# Editing a minibinder against an EthD domain-containing protein

The target is an EthD domain-containing protein: MIKLTFCLHRRPELSREAFQDYWRNTHAPLVRSVAETLRIRRYVQVHSLADEVGMGMAASRGSPGPYDGVAELWFDSIESILENGRRPEAREAAALLLEDERRFIDLARSPIWLGEEHVVI

The starting minibinder is: SEEEERREELRAQVEFIAAFAFAEYVRIARRSGGKGSFEENADKAFDRFYEKYPSIFKDIMREFGVSEDELREIFKEPLRALVERYEERRR

Folding the sequences together gives this model.
Amino acid sequence: MIKLTFCLHRRPELSREAFQDYWRNTHAPLVRSVAETLRIRRYVQVHSLADEVGMGMAASRGSPGPYDGVAELWFDSIESILENGRRPEAREAAALLLEDERRFIDLARSPIWLGEEHVVI
Amino acid sequence: SEEEERREELRAQVEFIAAFAFAEYVRIARRSGGKGSFEENADKAFDRFYEKYPSIFKDIMREFGVSEDELREIFKEPLRALVERYEERRR
């Protein structure tokens, strides 16, 4: 399994609440509608709690401010992701998601990467 | 036309792959200390990515009836665009 991790900063004009509302109620249904086409095996949204909740842990580490949320997507393999490029409907679905992301995500400040999970516990 | 649509589809598939192969290009260019030409670095990036994921390249060649040399040249167009955009952001 390959995991895509997308650490999100909201667009500057949005409140945290407006961002979370759009993400959960508008963007998530869109992802659900194309999940089979894109071969997404699991999709999870981690919505950040109020920043104060983790403030002490962050201060102890000298950490930067938190993200507004984290999207996690699972794929069977890198090959599965590459194969999406061979299907017009999959390319269209990926473009649709990217277009919607521009509406609420500050893409230039939001890191995205692919990784492998190593379960320790 | 049908032939134009087929060529556009081929380019779209290759463009998708080039976005993933871009990392190989950057690694090769950095290793050369910036002395390699785009063509030399792109050829090596193509070769390394093909070696890593051969079935997707073979499937594309089979579907569209193109040779490896033809695919290599089609691959360079979107790769060049990515390289140019990447270098603009580094200024």

Every structure and binding outcome described here comes from computational prediction, not measurement.

## Trial 1: E9I

What does E9I, in the binder's first helix, do to the parent (the best design so far, here the starting one)?

It is predicted to weaken binding. Glu9 forms a salt bridge with the target's Arg91, whereas isoleucine makes no steady contact, so the lost charge pair is the likely cost.

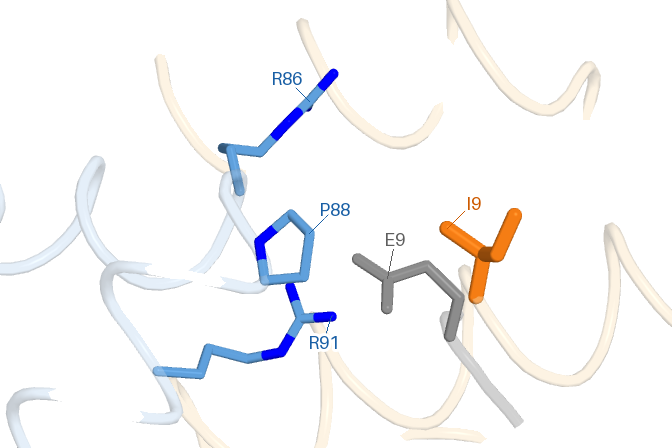
E9I with target Arg86, Pro88 and Arg91, showing the old side chain in gray, the new one in orange and target residues in blue. Here and below, any dashes link polar atoms that lie close in one sampled model; the text counts only contacts that most of the models share.

## Trial 2: Y53M

How does Y53M, in a binder loop, fare?

Predicted binding is greatly reduced. Tyr53 lies against target Ile78, Glu79 and Leu82, and methionine misses Glu79. Binder Gln13, Phe16 and Asp59 also lose contacts, suggesting that the ring helps seat the wider interface.

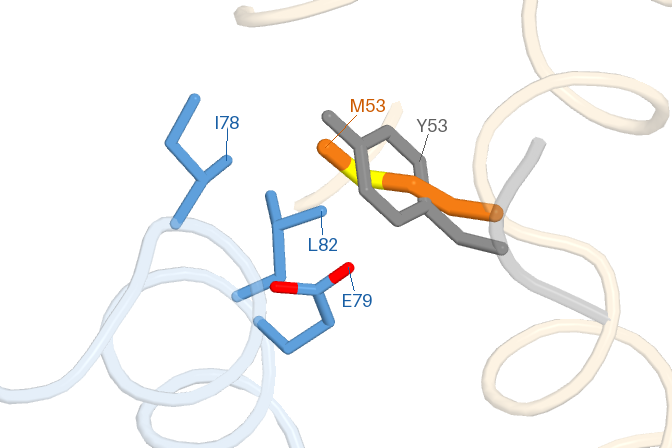
Y53M with target Ile78, Glu79 and Leu82.

## Trial 3: I56Y

What follows from I56Y in the binder's third helix?

The edit is expected to reduce affinity. Ile56 touches target Leu82, Glu83 and Arg86, while tyrosine keeps only Leu82 and Arg86. A broad, rigid ring may fit this spot less well.

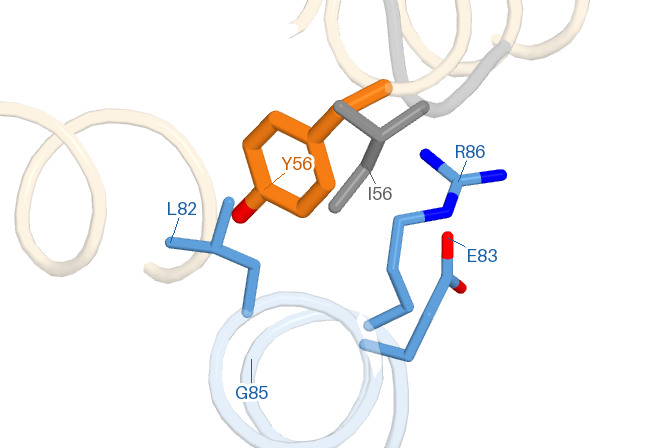
I56Y beside target Leu82, Glu83, Gly85 and Arg86.

## Trial 4: Q13R

How does Q13R, in the first helix, compare with the parent?

Weaker binding is predicted. Gln13 hydrogen-bonds to target Arg86, including its backbone. Arginine bonds to the backbone of target Gly85 instead, but brings positive charge near Arg86 and Arg91, which probably repel it.

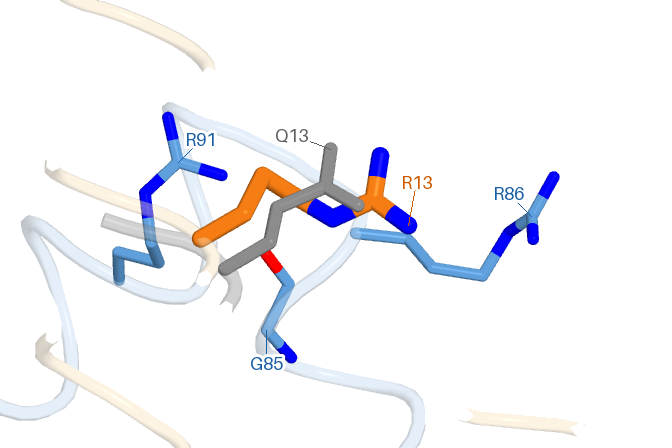
Q13R with target Gly85, Arg86 and Arg91.

## Trial 5: I56K

What happens when I56K adds a positive charge to the third helix?

Predicted affinity falls sharply. Lysine gains a salt bridge with target Glu83 but leaves Arg86, and binder Gln13, Asp59 and Ile60 also lose interactions with that arginine. The new charge pair apparently cannot repay this wider disturbance.

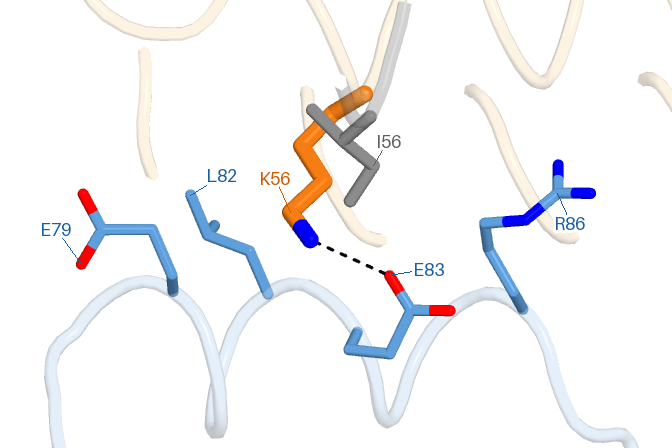
I56K among target Glu79, Leu82, Glu83 and Arg86.

## Trial 6: F49T

What is the effect of F49T in the second helix?

It is predicted to weaken binding. Phe49 rests on the target's Leu82, and threonine has no lasting contact. The shorter side chain probably leaves this hydrophobic residue less covered.

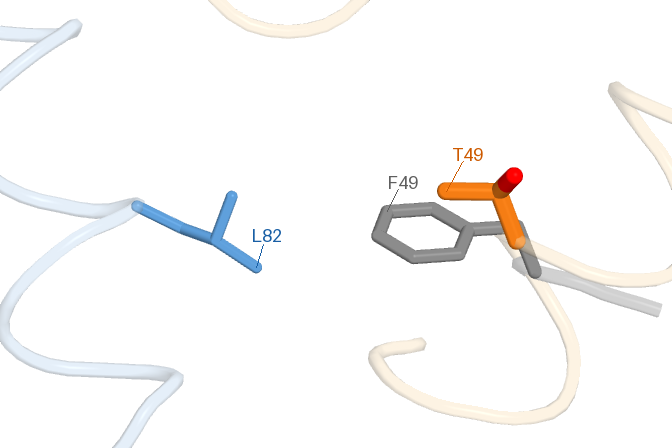
F49T with target Leu82.

## Trial 7: I60Y

How does the design respond to I60Y in the third helix?

Predicted binding is reduced. Both side chains lean on target Arg86, though binder Phe16 now loses target Leu82. The contacts offer no clear explanation.

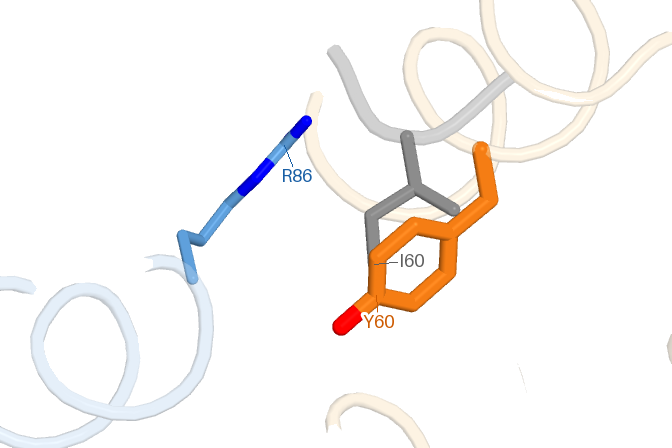
I60Y beside target Arg86.

## Trial 8: I56F

What does I56F, a ring without tyrosine's hydroxyl, do?

This edit is expected to reduce affinity. Phenylalanine keeps isoleucine's partners, but binder Phe16 loses target Leu82, and binder Asp59 loses its salt bridge with target Arg86. Since tyrosine also fares worse, aromatic bulk is a plausible cause.

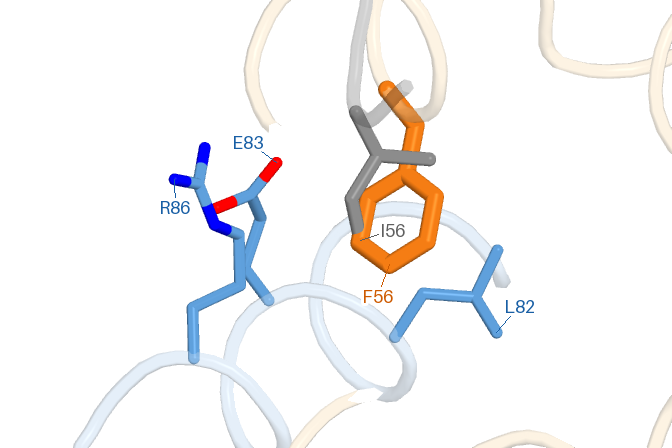
I56F with target Leu82, Glu83 and Arg86.

## Trial 9: I56R

Where does I56R leave the design?

Its predicted binding is weaker than the parent's. Arginine retains the packing and adds a hydrogen bond to the backbone of target Leu82. However, its charge sits near target Arg86, to which binder Gln13 no longer hydrogen-bonds. As with lysine, a positive residue seems to unsettle the hold on Arg86.

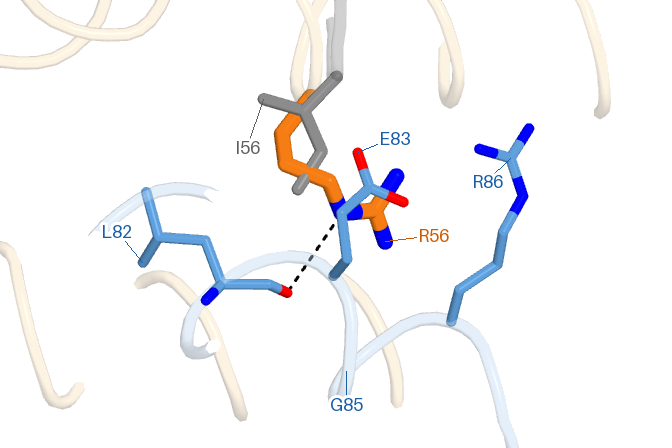
I56R among target Leu82, Glu83, Gly85 and Arg86.

## Trial 10: I56M

What comes of I56M?

Predicted binding is essentially unchanged, and the parent stays. Methionine touches only Leu82 on the target, and the salt bridge from binder Asp59 to target Arg86 disappears. A nonpolar, nonaromatic side chain against Leu82 may be enough here, and that bridge looks dispensable.

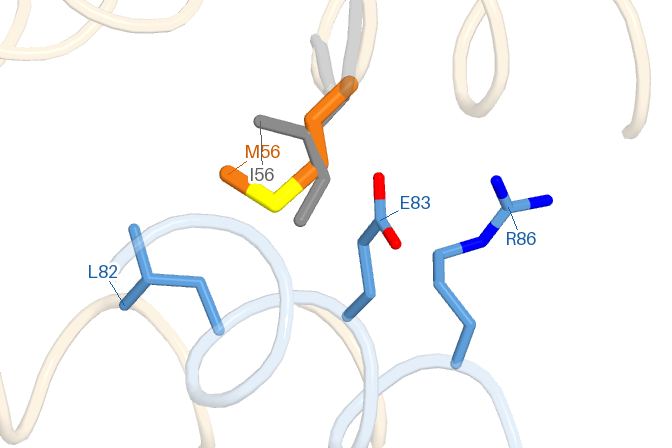
I56M with target Leu82, Glu83 and Arg86.

## Trial 11: A12W

How does A12W, a large increase in size on the first helix, turn out?

Affinity is expected to drop. Tryptophan keeps alanine's contact with target Arg91 and adds Gly85, while binder Ser55 gains a hydrogen bond to target Glu79. Yet binder Phe16 loses target Asn84 and Arg91, so the new ring may be crowding its neighbor one helical turn away.

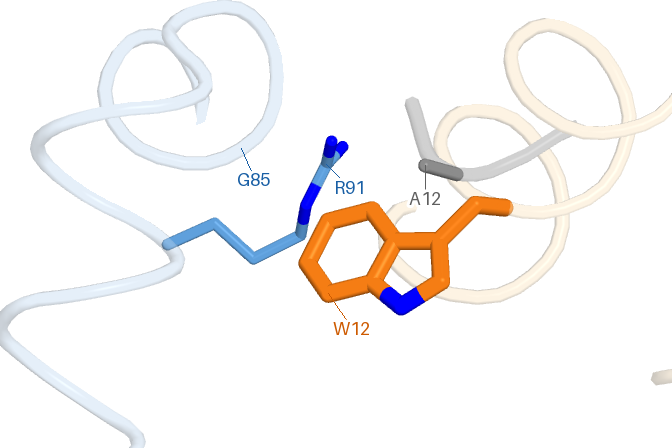
A12W beside target Gly85 and Arg91.

## Trial 12: Q13D

What does the negative charge of Q13D bring?

The edit is predicted to weaken binding severely. The binder can no longer be placed reliably, so its new contacts are unknown. Despite its complementary charge, aspartate may be too short, and it lacks the hydrogen-bond donor that glutamine offers the backbone of target Arg86.

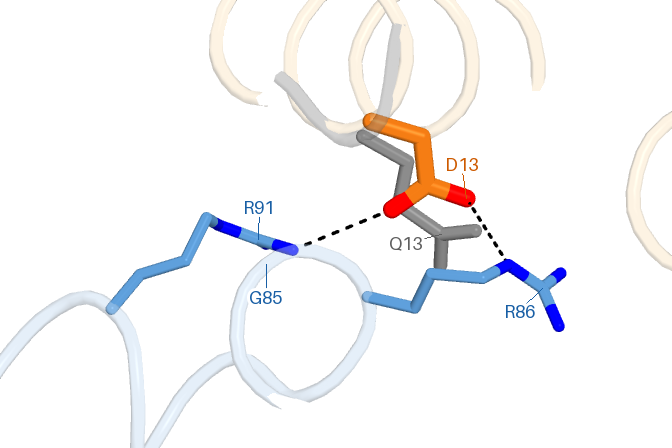
Q13D with target Gly85, Arg86 and Arg91.

## Trial 13: Q13L

What about Q13L, which is similar in size but nonpolar?

Predicted binding is greatly reduced, and no dependable bound arrangement emerges. Leucine's side chain cannot reproduce glutamine's hydrogen bonds to target Arg86, which suggests that filling the space is insufficient.

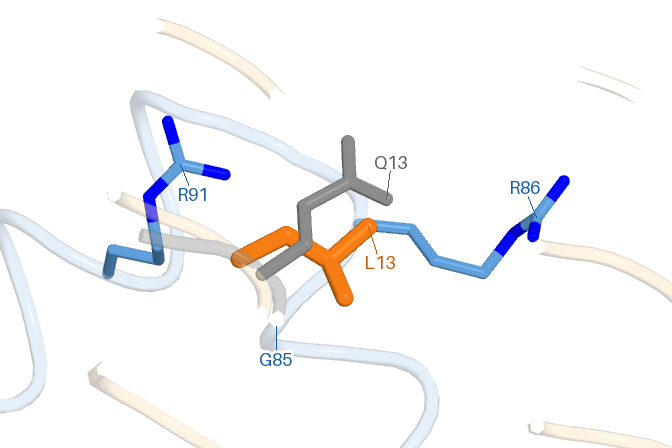
Q13L near target Gly85, Arg86 and Arg91.

## Trial 14: Y53P

How does Y53P in the loop affect binding?

A large loss of affinity is predicted, and the binder's placement becomes uncertain. Proline removes the ring that covers target Ile78, Glu79 and Leu82, and its constrained backbone may also reshape the loop.

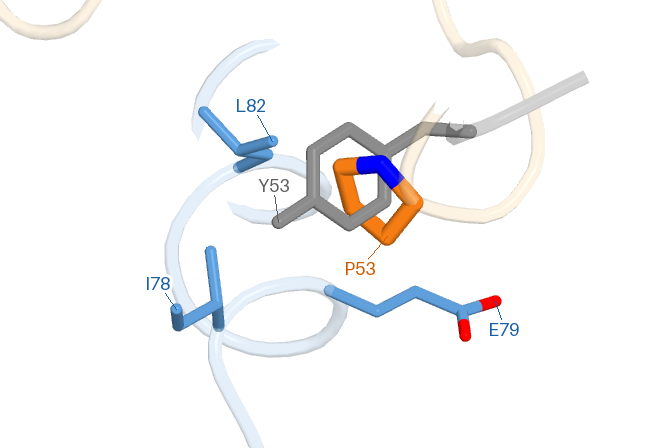
Y53P with target Ile78, Glu79 and Leu82.

## Trial 15: Y53D

What results from Y53D at the same position?

It is expected to reduce affinity sharply. Aspartate keeps target Leu82 but loses Ile78 and Glu79. A small, charged group is probably a poor substitute for tyrosine's broad packing surface.

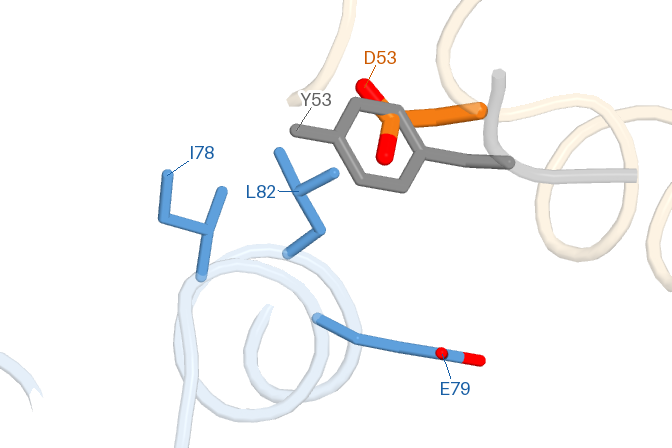
Y53D beside target Ile78, Glu79 and Leu82.

## Trial 16: Q13W

How does Q13W perform?

Binding is predicted to be far weaker. Tryptophan lies against target Gly85 and Arg86 without glutamine's hydrogen bonds, and binder Phe16, Asp59 and Ile60 lose contacts too. Packing apparently cannot replace polar bonding here.

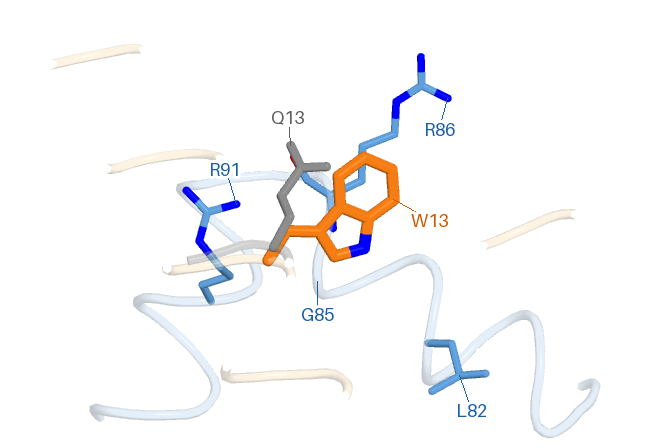
Q13W among target Leu82, Gly85, Arg86 and Arg91.

## Trial 17: Q13H

What does Q13H, which introduces a polar ring, do?

Predicted affinity drops steeply, leaving no trustworthy model of the contacts. Histidine can form hydrogen bonds, but perhaps not with the reach and angle that glutamine has toward target Arg86.

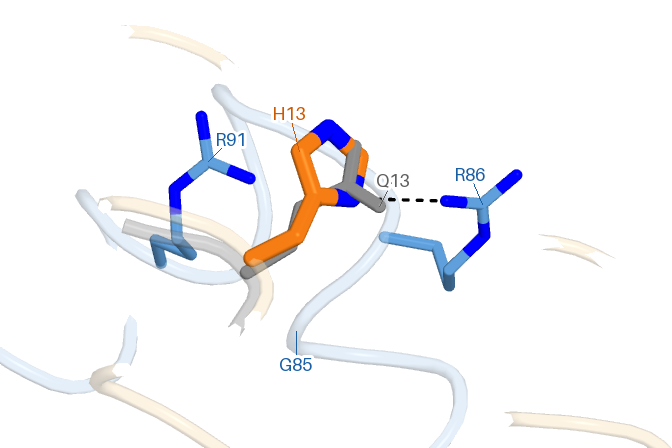
Q13H with target Gly85, Arg86 and Arg91.

## Trial 18: E68R

What follows from E68R, a charge reversal in the fourth helix?

It is expected to enhance affinity, and this design becomes the parent. Neither side chain touches the target steadily, and binder Phe16 even loses target Leu82. The contacts do not explain the gain.

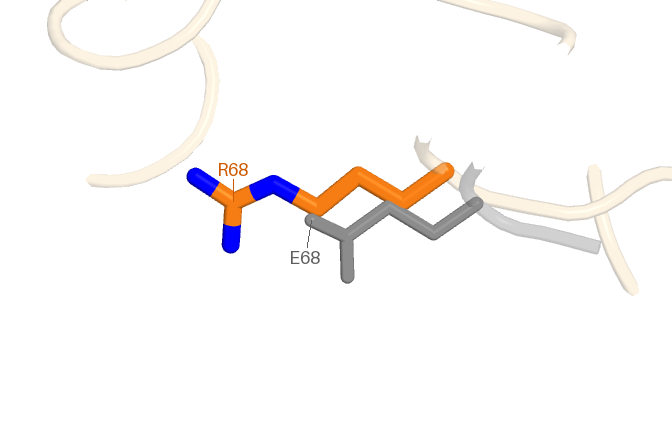
E68R, with no target residue close enough to be drawn.

## Trial 19: F16W

With Arg68 carried forward, how does F16W in the first helix fare?

Predicted binding is improved, and the edit is kept. The parent's Phe16 touches target Asn84, Gly85 and Arg91. Tryptophan retains these, reaches Leu82 and Ala94, and hydrogen-bonds to the backbone of target Ile81. Its larger ring and NH donor probably suit a site that combines hydrophobic surface with an available backbone carbonyl.

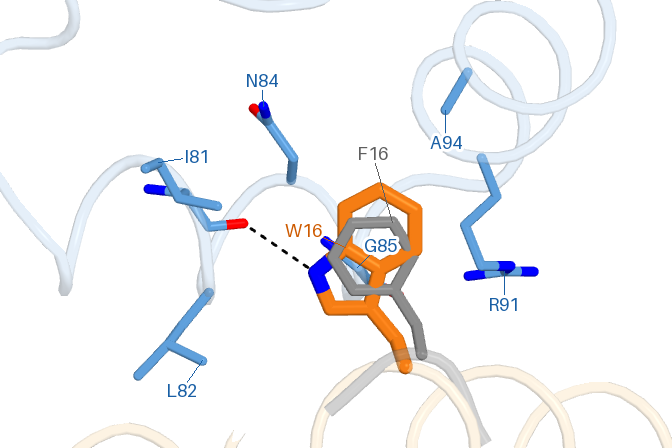
F16W among target Ile81, Leu82, Asn84, Gly85, Arg91 and Ala94.

## The design with E68R and F16W

The best design carries E68R and F16W. It is predicted to bind far more strongly than the starting design, with a confidently modelled interface.

Its sequence is: SEEEERREELRAQVEWIAAFAFAEYVRIARRSGGKGSFEENADKAFDRFYEKYPSIFKDIMREFGVSRDELREIFKEPLRALVERYEERRR

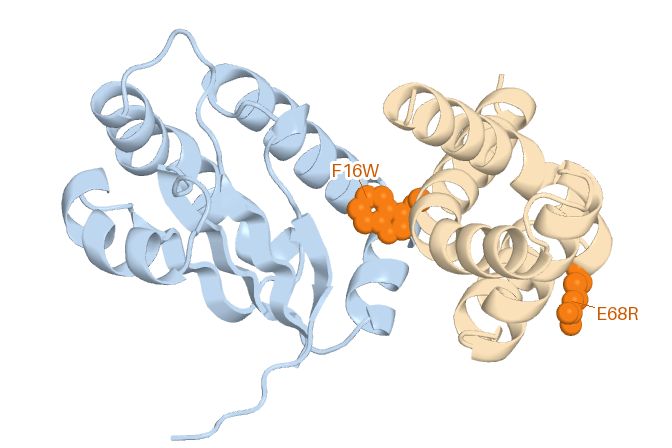
The whole final complex, with the target in pale blue, the binder in pale orange and the E68R and F16W side chains as orange spheres.

## What this target wants from a binder

The predictions favor hydrophobic cover around target Leu82, combined with precise polar contacts at Arg86. Binder Phe20, Phe49, Tyr53 and Ile56 supply the cover, and Trp16 extends it while adding a backbone hydrogen bond. Positions 49 and 53 do best with their aromatic rings. Position 56 accepts isoleucine or methionine, but aromatic or positive side chains there reduce predicted affinity.

Binder position 13 favors glutamine over every replacement tried. Arginine costs least, perhaps because it still bonds to the target's backbone. Binder Glu9 and Glu63 pair with target Arg91 and Arg86, respectively, although only Glu9 is tested. Binder Arg68 is favored for reasons the contacts leave open.

The predictions argue against tryptophan at binder position 12, tyrosine at 60, positive charge beside target Arg86, and new contacts gained at the expense of binder Gln13's hydrogen bonds.